Researcher: The target is a phage ABA sandwich domain-containing protein from Bacillus: MKSSEVNKLIASTVLGYEVTEHFIVREGRRSGIPTYNNNLAHAWKVVEKMKDDYGFNFELSADSDHYLGYRCRFQLNEVNFSTTDEDPASAICIAALQAIKELRK

The starting binder is a nanobody, numbered sequentially along its chain: QVQLVESGGGLVQPGGRLRLSCAASGFTDFISAMQWYRQSPGTERELVAAIGMSLGRTDYGDSVKGRFTISRDNAKTTVYLEMNSLKPEDTATYYCSARRFSQLYWGRGTQVTVSS

Computed backbone of the complex, before any changes:
Amino acid sequence: MKSSEVNKLIASTVLGYEVTEHFIVREGRRSGIPTYNNNLAHAWKVVEKMKDDYGFNFELSADSDHYLGYRCRFQLNEVNFSTTDEDPASAICIAALQAIKELRK
Amino acid sequence: QVQLVESGGGLVQPGGRLRLSCAASGFTDFISAMQWYRQSPGTERELVAAIGMSLGRTDYGDSVKGRFTISRDNAKTTVYLEMNSLKPEDTATYYCSARRFSQLYWGRGTQVTVSS
Repeated sequence: MKSSEVNKLIASTVLGYEVTEHFIVREGRRSGIPTYNNNLAHAWKVVEKMKDDYGFNFELSADSDHYLGYRCRFQLNEVNFSTTDEDPASAICIAALQAIKELRK
Repeated sequence: QVQLVESGGGLVQPGGRLRLSCAASGFTDFISAMQWYRQSPGTERELVAAIGMSLGRTDYGDSVKGRFTISRDNAKTTVYLEMNSLKPEDTATYYCSARRFSQLYWGRGTQVTVSS
């Protein structure tokens, strides 16, 4: 899956925005789709949404001996997804997408 | 779901060199890292080298630092292990591993034997 497709899915399926091929649409206006999966400030909006609106427990951890960098975990009831990535923003986004996908099944 | 196929193993003399390859196929999207492990009979499997798919950062086991180099292709579905200055203690079965999400996948392994 391409990086731009991840960011569109984050915007639409996790954050609940109306999304076109290249834009978020709000109140009839268009704005660019943030790079959630490689910018931690943008990814933190994903964390807040998962915690505050969906109610997921959230963990982000790193081990100095671990070559993968960061592990992100979202958990709610039977849904428990974690992933690892060198980039913490990517770990957050991928784990969130998988957790939301499972929640809605 | 992810299949890993190692190649390039064999018999080599001390001081020699080998290049191992590991090709990933199947569901290869979201692979976040690939690694080489090795194991000799009667020992625990140990990390040899690892490379991240997002940034390309590398890590090495202490016994191979400076002698082995891990790299990846542009498509990030094949990783390589260049092994130089090989020693008898490098004799082992070398396994490729890939992490996709939280799941770790393993190849069947390829034998490297360093002997005169």

Where does it sit?

Modeller: CDR1 and CDR3 reach the target's M1, helix residues I94 and Q98, and the strand around T84. CDR2 lies against the target's D85 and E86, and several binder residues meet its Y67 and L68 loop. Every structure and outcome here is predicted, not measured.

Researcher: The first trial combines S54->K in CDR2 with F101->L in CDR3. S54 hydrogen-bonds to target D85 and E86, and F101 packs on target I94 and Q98. What is the consequence?

Modeller: Reduced predicted binding. The variant has no reliable pose, so neither substitution can be singled out.

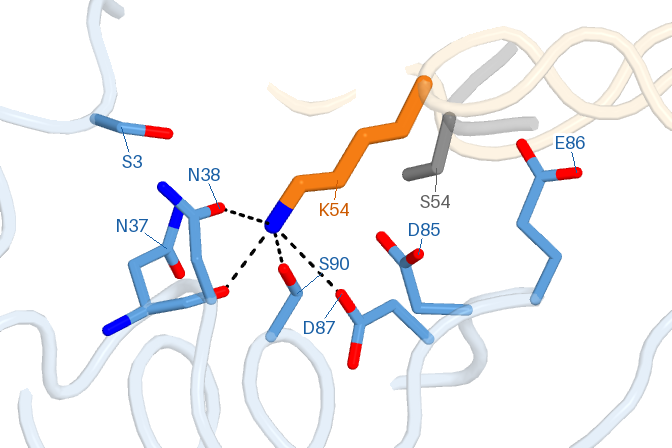
S54->K near target D85, E86 and D87, with the old side chain gray, the new one orange and target residues blue. Only one of the repeated predictions is pictured each time, with dashes for its possible hydrogen bonds; the text counts only contacts that most of the models share.

Researcher: CDR2's L55 packs on target E86 and bonds to it through the backbone. Does L55->F make the association less stable?

Modeller: Yes, it is predicted to become less stable. The placement is too uncertain for contacts to explain why.

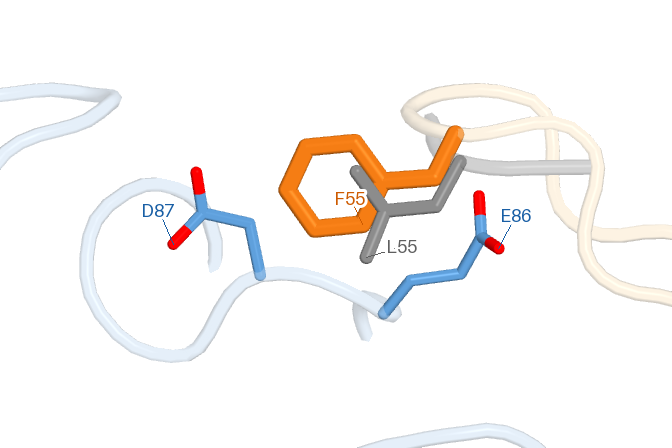
L55->F beside target E86 and D87.

Researcher: S102 in CDR3 only grazes target S82. Is S102->D worth it?

Modeller: Probably, yes. A gain in binding is predicted, making this the running best. D102 packs on target R71 and S82 and forms a salt bridge with R71, so it likely engages a strand surface that serine hardly uses.

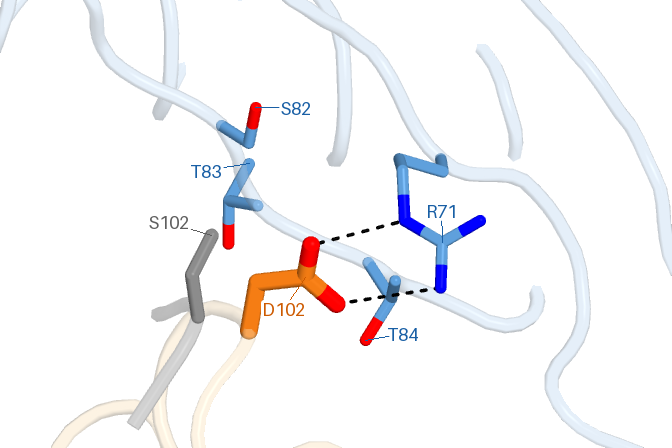
S102->D with target R71, S82, T83 and T84.

Researcher: CDR1's S32 hydrogen-bonds to the target's T84 backbone, while CDR2's D59 brushes target D65 and Y67. Does S32->Y with D59->M outperform the running best?

Modeller: No, it underperforms in predicted binding. Y32 packs on target T84 and M59 on Y67, but the hydrogen bond is gone. Packing may be a poor exchange for it, though either substitution could be responsible.

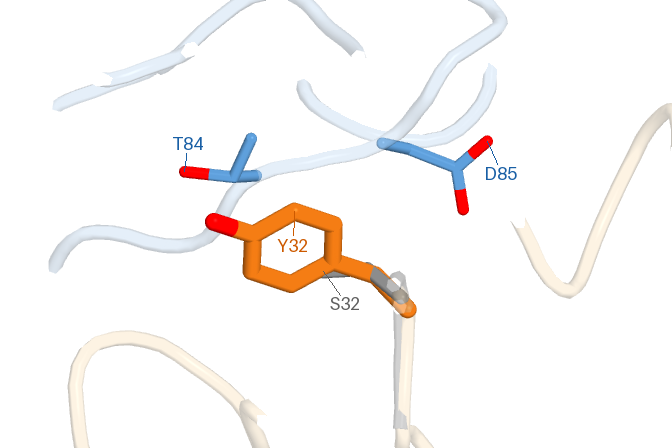
S32->Y beside target T84 and D85.

Researcher: CDR1's F30 packs on target M1 and I94, and D102 pairs with target R71. Are F30->N and D102->G together expected to increase affinity?

Modeller: No, a large decrease is expected, with no dependable pose. Removing a hydrophobic contact and a charge pair at once plausibly leaves too little to hold the binder.

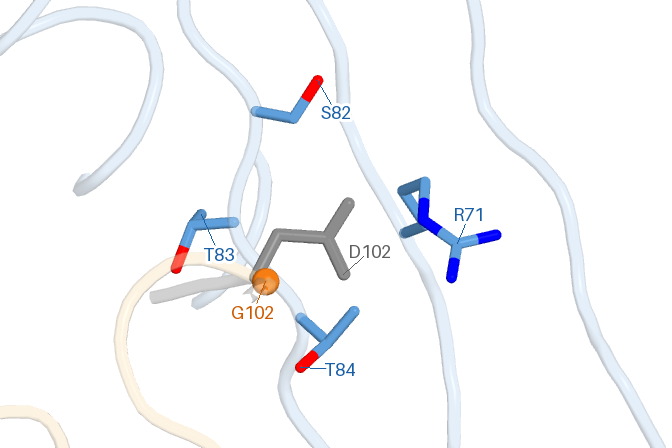
D102->G laid onto the earlier design's pose, with target R71, S82 and T84.

Researcher: Take S54->K alone, replacing the serine that bonds to target D85 and E86. Does it push affinity up or down?

Modeller: Neither direction, the prediction suggests, so S54 stays. K54 keeps the backbone bond to target E86, hydrogen-bonds to N38, S90 and the N37 backbone, and forms a salt bridge with D87. Binder S32 also meets target D85. The cost of tying down a flexible lysine and stripping away its water may offset these gains.

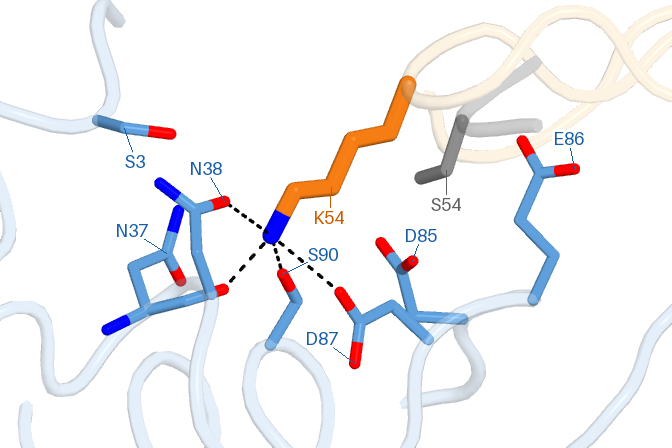
S54->K among target N37, N38, D87 and S90.

Researcher: D102->L replaces the aspartate that contacts target R71 and S82. How would you summarise its effect?

Modeller: Essentially unaltered predicted binding, so D102 remains. Leucine packs on target R71, S82 and T83, while binder D29 gains a bond to the target's M1 backbone and L55 reaches target D87. The salt bridge appears replaceable by other contacts.

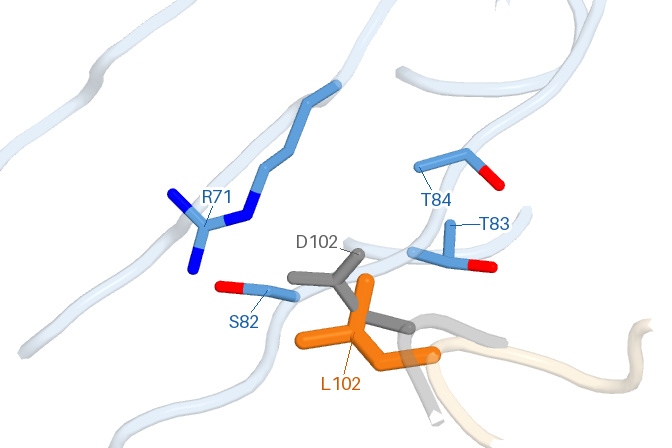
D102->L with target R71, S82 and T83.

Researcher: Now S54->K with L55->F, where the old residues contact target D85 and E86. Is the association less stable?

Modeller: No, it is modelled as more stable, and both enter the running best. K54 makes the same network as before, and F55 packs across target E86 and D87. Lysine alone is neutral, and phenylalanine alone hurts in the starting design. Perhaps lysine positions the loop so that the ring fits, although D102 is now present too.

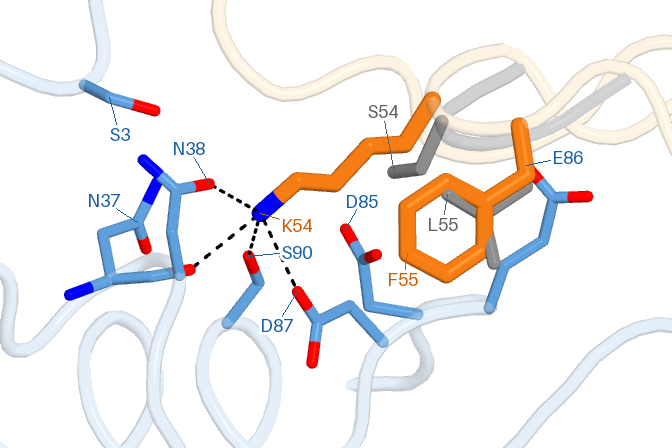
S54->K and L55->F with target N38, E86, D87 and S90.

Researcher: CDR1's A33 lightly touches target L68, and CDR3's R99 lightly touches target T84. Are A33->G and R99->L worth making?

Modeller: Probably. Binding is predicted to improve, and both are carried forward. G33 and L99 themselves only skim the target. Elsewhere, binder Q35 gains a hydrogen bond to target Y67, D29 packs on target M1, and F30 reaches target L97. The smaller side chains may let their neighbours settle closer.

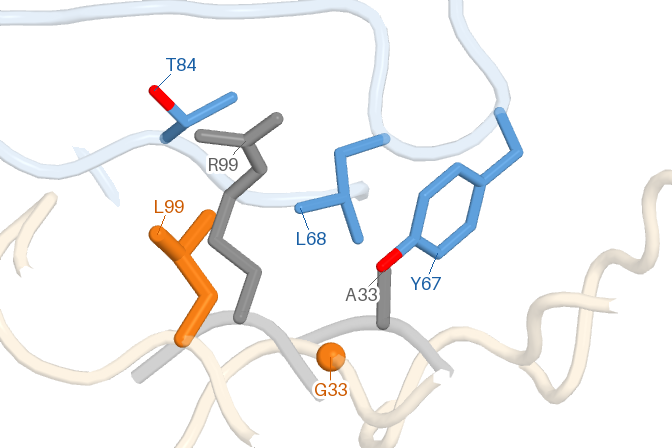
R99->L and A33->G near target Y67, L68 and T84.

Researcher: F30 now packs on target M1, I94 and L97, and CDR2's G56 makes a backbone bond to target E86. Does F30->T with G56->A beat the running best?

Modeller: No, its predicted binding is far weaker. A56 keeps the bond, but T30 has no lasting target contact, and D102 loses its packing on target T84. Threonine is probably too small and polar for the hydrophobic patch, though a methyl replacing glycine could also strain CDR2.

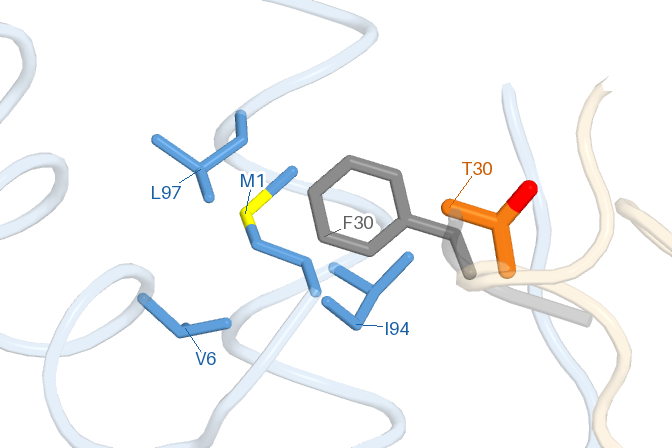
F30->T with target M1, V6, I94 and L97.

Researcher: In CDR2, M53 bonds to target E86 through its backbone, and D59 grazes target Y67. Should M53->L with D59->Q raise affinity?

Modeller: No change is expected, and neither is kept. L53 preserves the backbone bond, while Q59 packs on target Y67 and bonds to its backbone. These added contacts bring no evident net benefit.

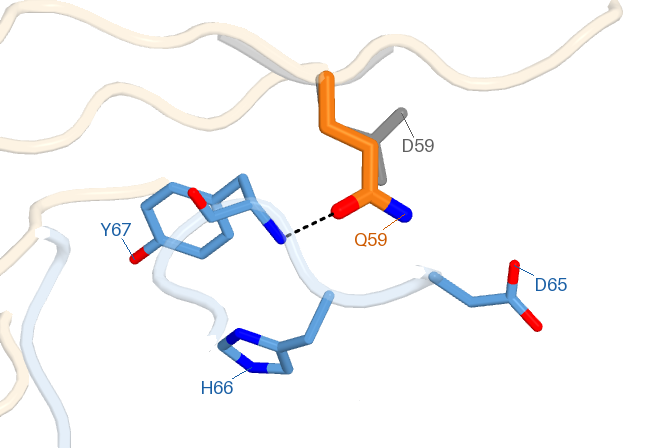
D59->Q near target D65, H66 and Y67.

Researcher: What about M53->S with K54->R? Both old residues bond to target E86, and K54 also holds target N37, N38, D87 and S90. Up or down?

Modeller: Sharply down, as modelled. The backbone bonds survive and R54 still bonds to target N37 and N38, but the S90 bond and D87 salt bridge disappear. Arginine's broad, flat tip may not fit where lysine's compact one does. Serine might also remove hydrophobic support from the loop.

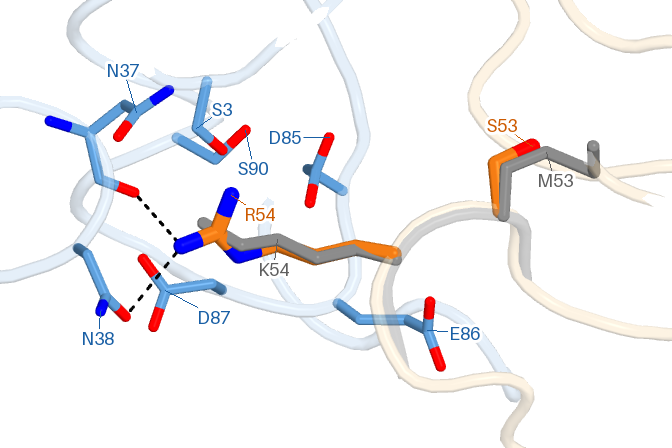
K54->R and M53->S with target N38, E86, D87 and S90.

Researcher: Next is M53->L with F101->L. M53 has its backbone bond to target E86, and F101 packs on target I94 and Q98. What happens to binding?

Modeller: It is predicted to be enhanced, and this becomes the running best. L53 keeps the bond, L101 packs only on target Q98, and F30 loses target L97. The contacts don't explain the gain, and neither substitution is tested alone.

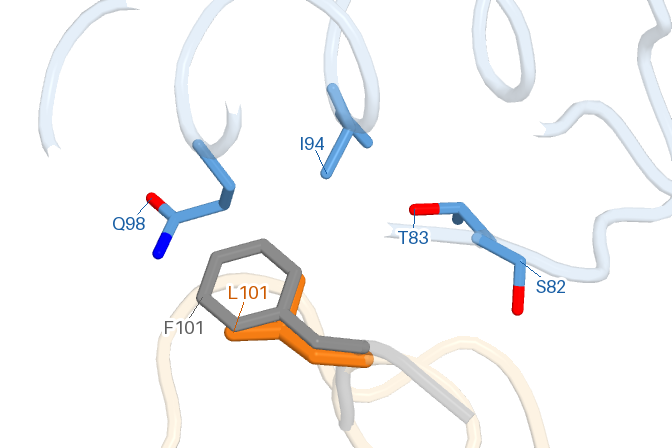
F101->L near target I94 and Q98.

Researcher: In CDR2, G52 skims target Y67, L68 and E86, and T58 skims Y67. Do G52->P and T58->V destabilise the association?

Modeller: Yes, greatly in the prediction, and no clear pose emerges. Proline restricts the backbone and could distort the loop that holds target E86, but valine's share is unknown.

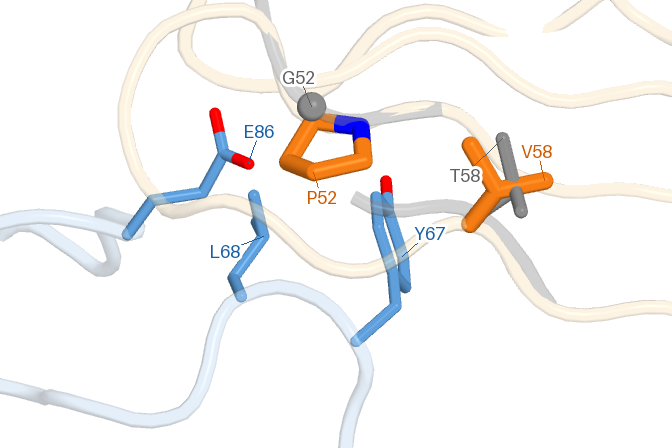
G52->P and T58->V laid onto the earlier design's pose, with target Y67, L68 and E86.

Researcher: In CDR1, T28 has no persistent target contact, and G33 brushes target Y67 and L68. Is T28->I with G33->A worthwhile?

Modeller: Probably not, as binding is predicted to fall steeply. I28 stays out of contact. A33 packs on target Y67 and L99 on target T84, but Q35 loses its hydrogen bond to Y67. That bond appears when glycine arrives and vanishes when it leaves, suggesting that a methyl interferes, though both trials include a second substitution.

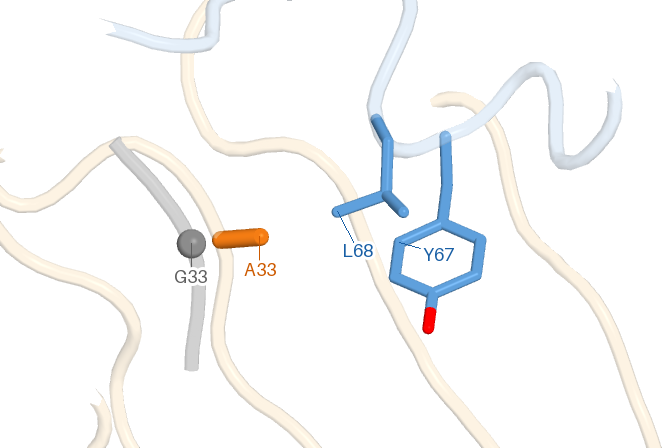
G33->A beside target Y67 and L68.

Researcher: CDR2's R57 packs on target E86 and makes a backbone bond to it. Does R57->M outperform the running best?

Modeller: No, predicted binding is on par, so R57 stays. Methionine keeps both contacts, implying that the positive charge matters little here.

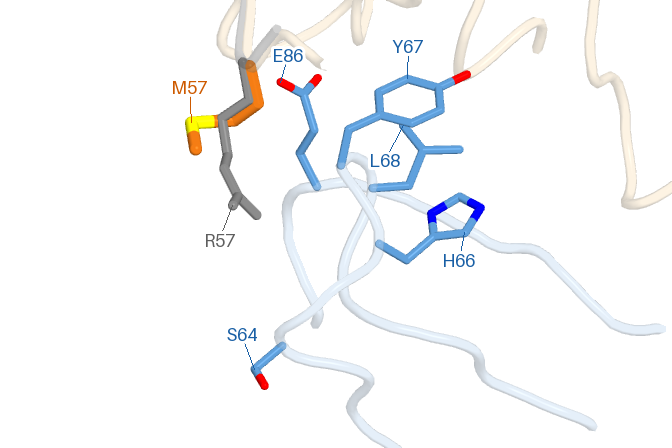
R57->M near target Y67, L68 and E86.

Researcher: CDR2's I51 just touches target Y67, and F55 covers target E86 and D87. Is I51->L with F55->S expected to increase affinity?

Modeller: No, a large decrease is expected, and the pose is unresolved. Serine cannot supply the ring's packing surface, and leucine might shift the base of the loop, so either could contribute.

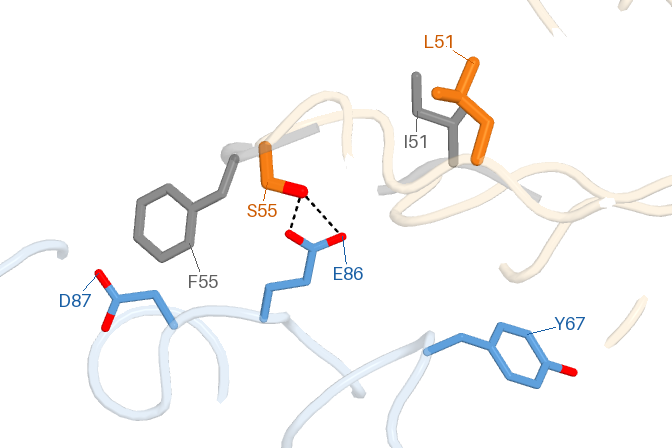
F55->S and I51->L with target Y67, E86 and D87.

Researcher: Consider F55->H with D102->S. F55 packs on target E86 and D87, while D102 now pairs with target R71 and both packs and hydrogen-bonds along S82 to T84. Which way does affinity move?

Modeller: Far down, by prediction. H55 loses target D87. S102 bonds to target S82 and T83 but loses R71 and T84. Binder F30 and S32 gain contacts, yet Q35 stops packing on target Y67, K54 loses its bond to target N37, and R57 its bond to target E86. Weakening two sites together seems to shift the whole interface.

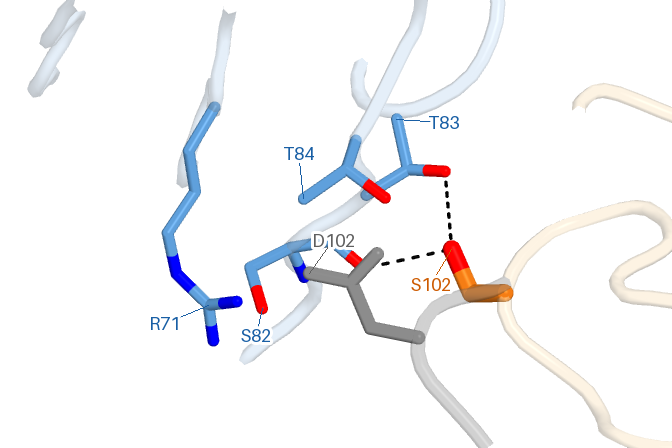
D102->S with target R71, S82, T83 and T84.

Researcher: K54->Q with D102->H changes the residues that form salt bridges with target D87 and R71, respectively. What is the consequence?

Modeller: Greatly reduced predicted binding, with no trustworthy pose. Glutamine lacks lysine's charge and histidine lacks aspartate's, so losing both pairings is a plausible cause, though their effects can't be separated.

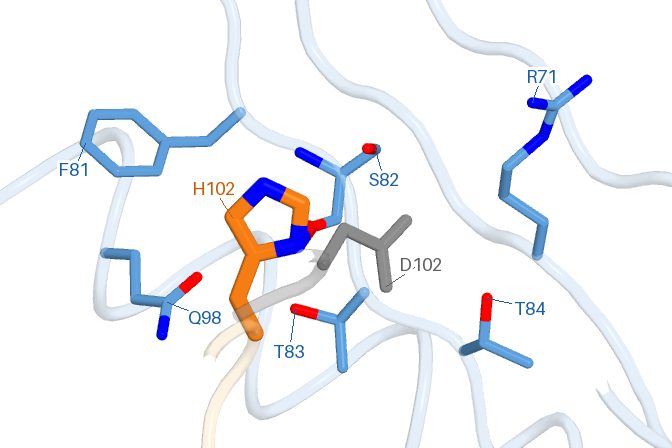
D102->H near target R71, S82, T83 and T84.

Researcher: Which design is best overall?

Modeller: The one carrying A33->G, M53->L, S54->K, L55->F, R99->L, F101->L and S102->D. It is predicted to bind far better than the start, with a confidently modelled interface: QVQLVESGGGLVQPGGRLRLSCAASGFTDFISGMQWYRQSPGTERELVAAIGLKFGRTDYGDSVKGRFTISRDNAKTTVYLEMNSLKPEDTATYYCSALRLDQLYWGRGTQVTVSS

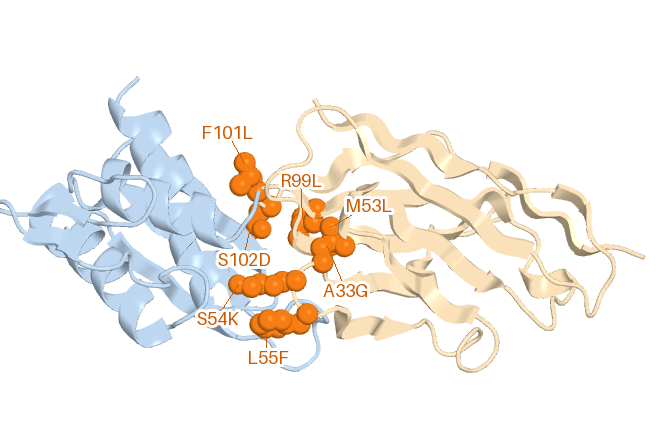
The final complex, with the target pale blue, the binder pale orange and side chains that differ from the start as orange spheres.

Researcher: What does this target want from a binder?

Modeller: The predictions favor a CDR2 whose backbone, from 53 to 57, wraps target E86. Lysine at 54, reaching target N37, N38, D87 and S90, works best together with phenylalanine at 55. Position 57 tolerates an uncharged side chain.

In CDR3, they favor aspartate at 102 against target R71 and the S82 to T84 strand, though leucine does about as well in an earlier design. Leucines at 53, 99 and 101 are supported only as parts of pairs. In CDR1, they favor phenylalanine at 30 on target M1 and I94, serine at 32 bonding to target T84, and glycine at 33, which seems to leave Q35 room to bond to target Y67.

They disfavor variants with small or polar residues at 30 or 55, proline at 52, arginine or glutamine at 54, or glycine, serine or histidine at 102. Those warnings come from paired substitutions, so each identifies a risk without isolating its cause.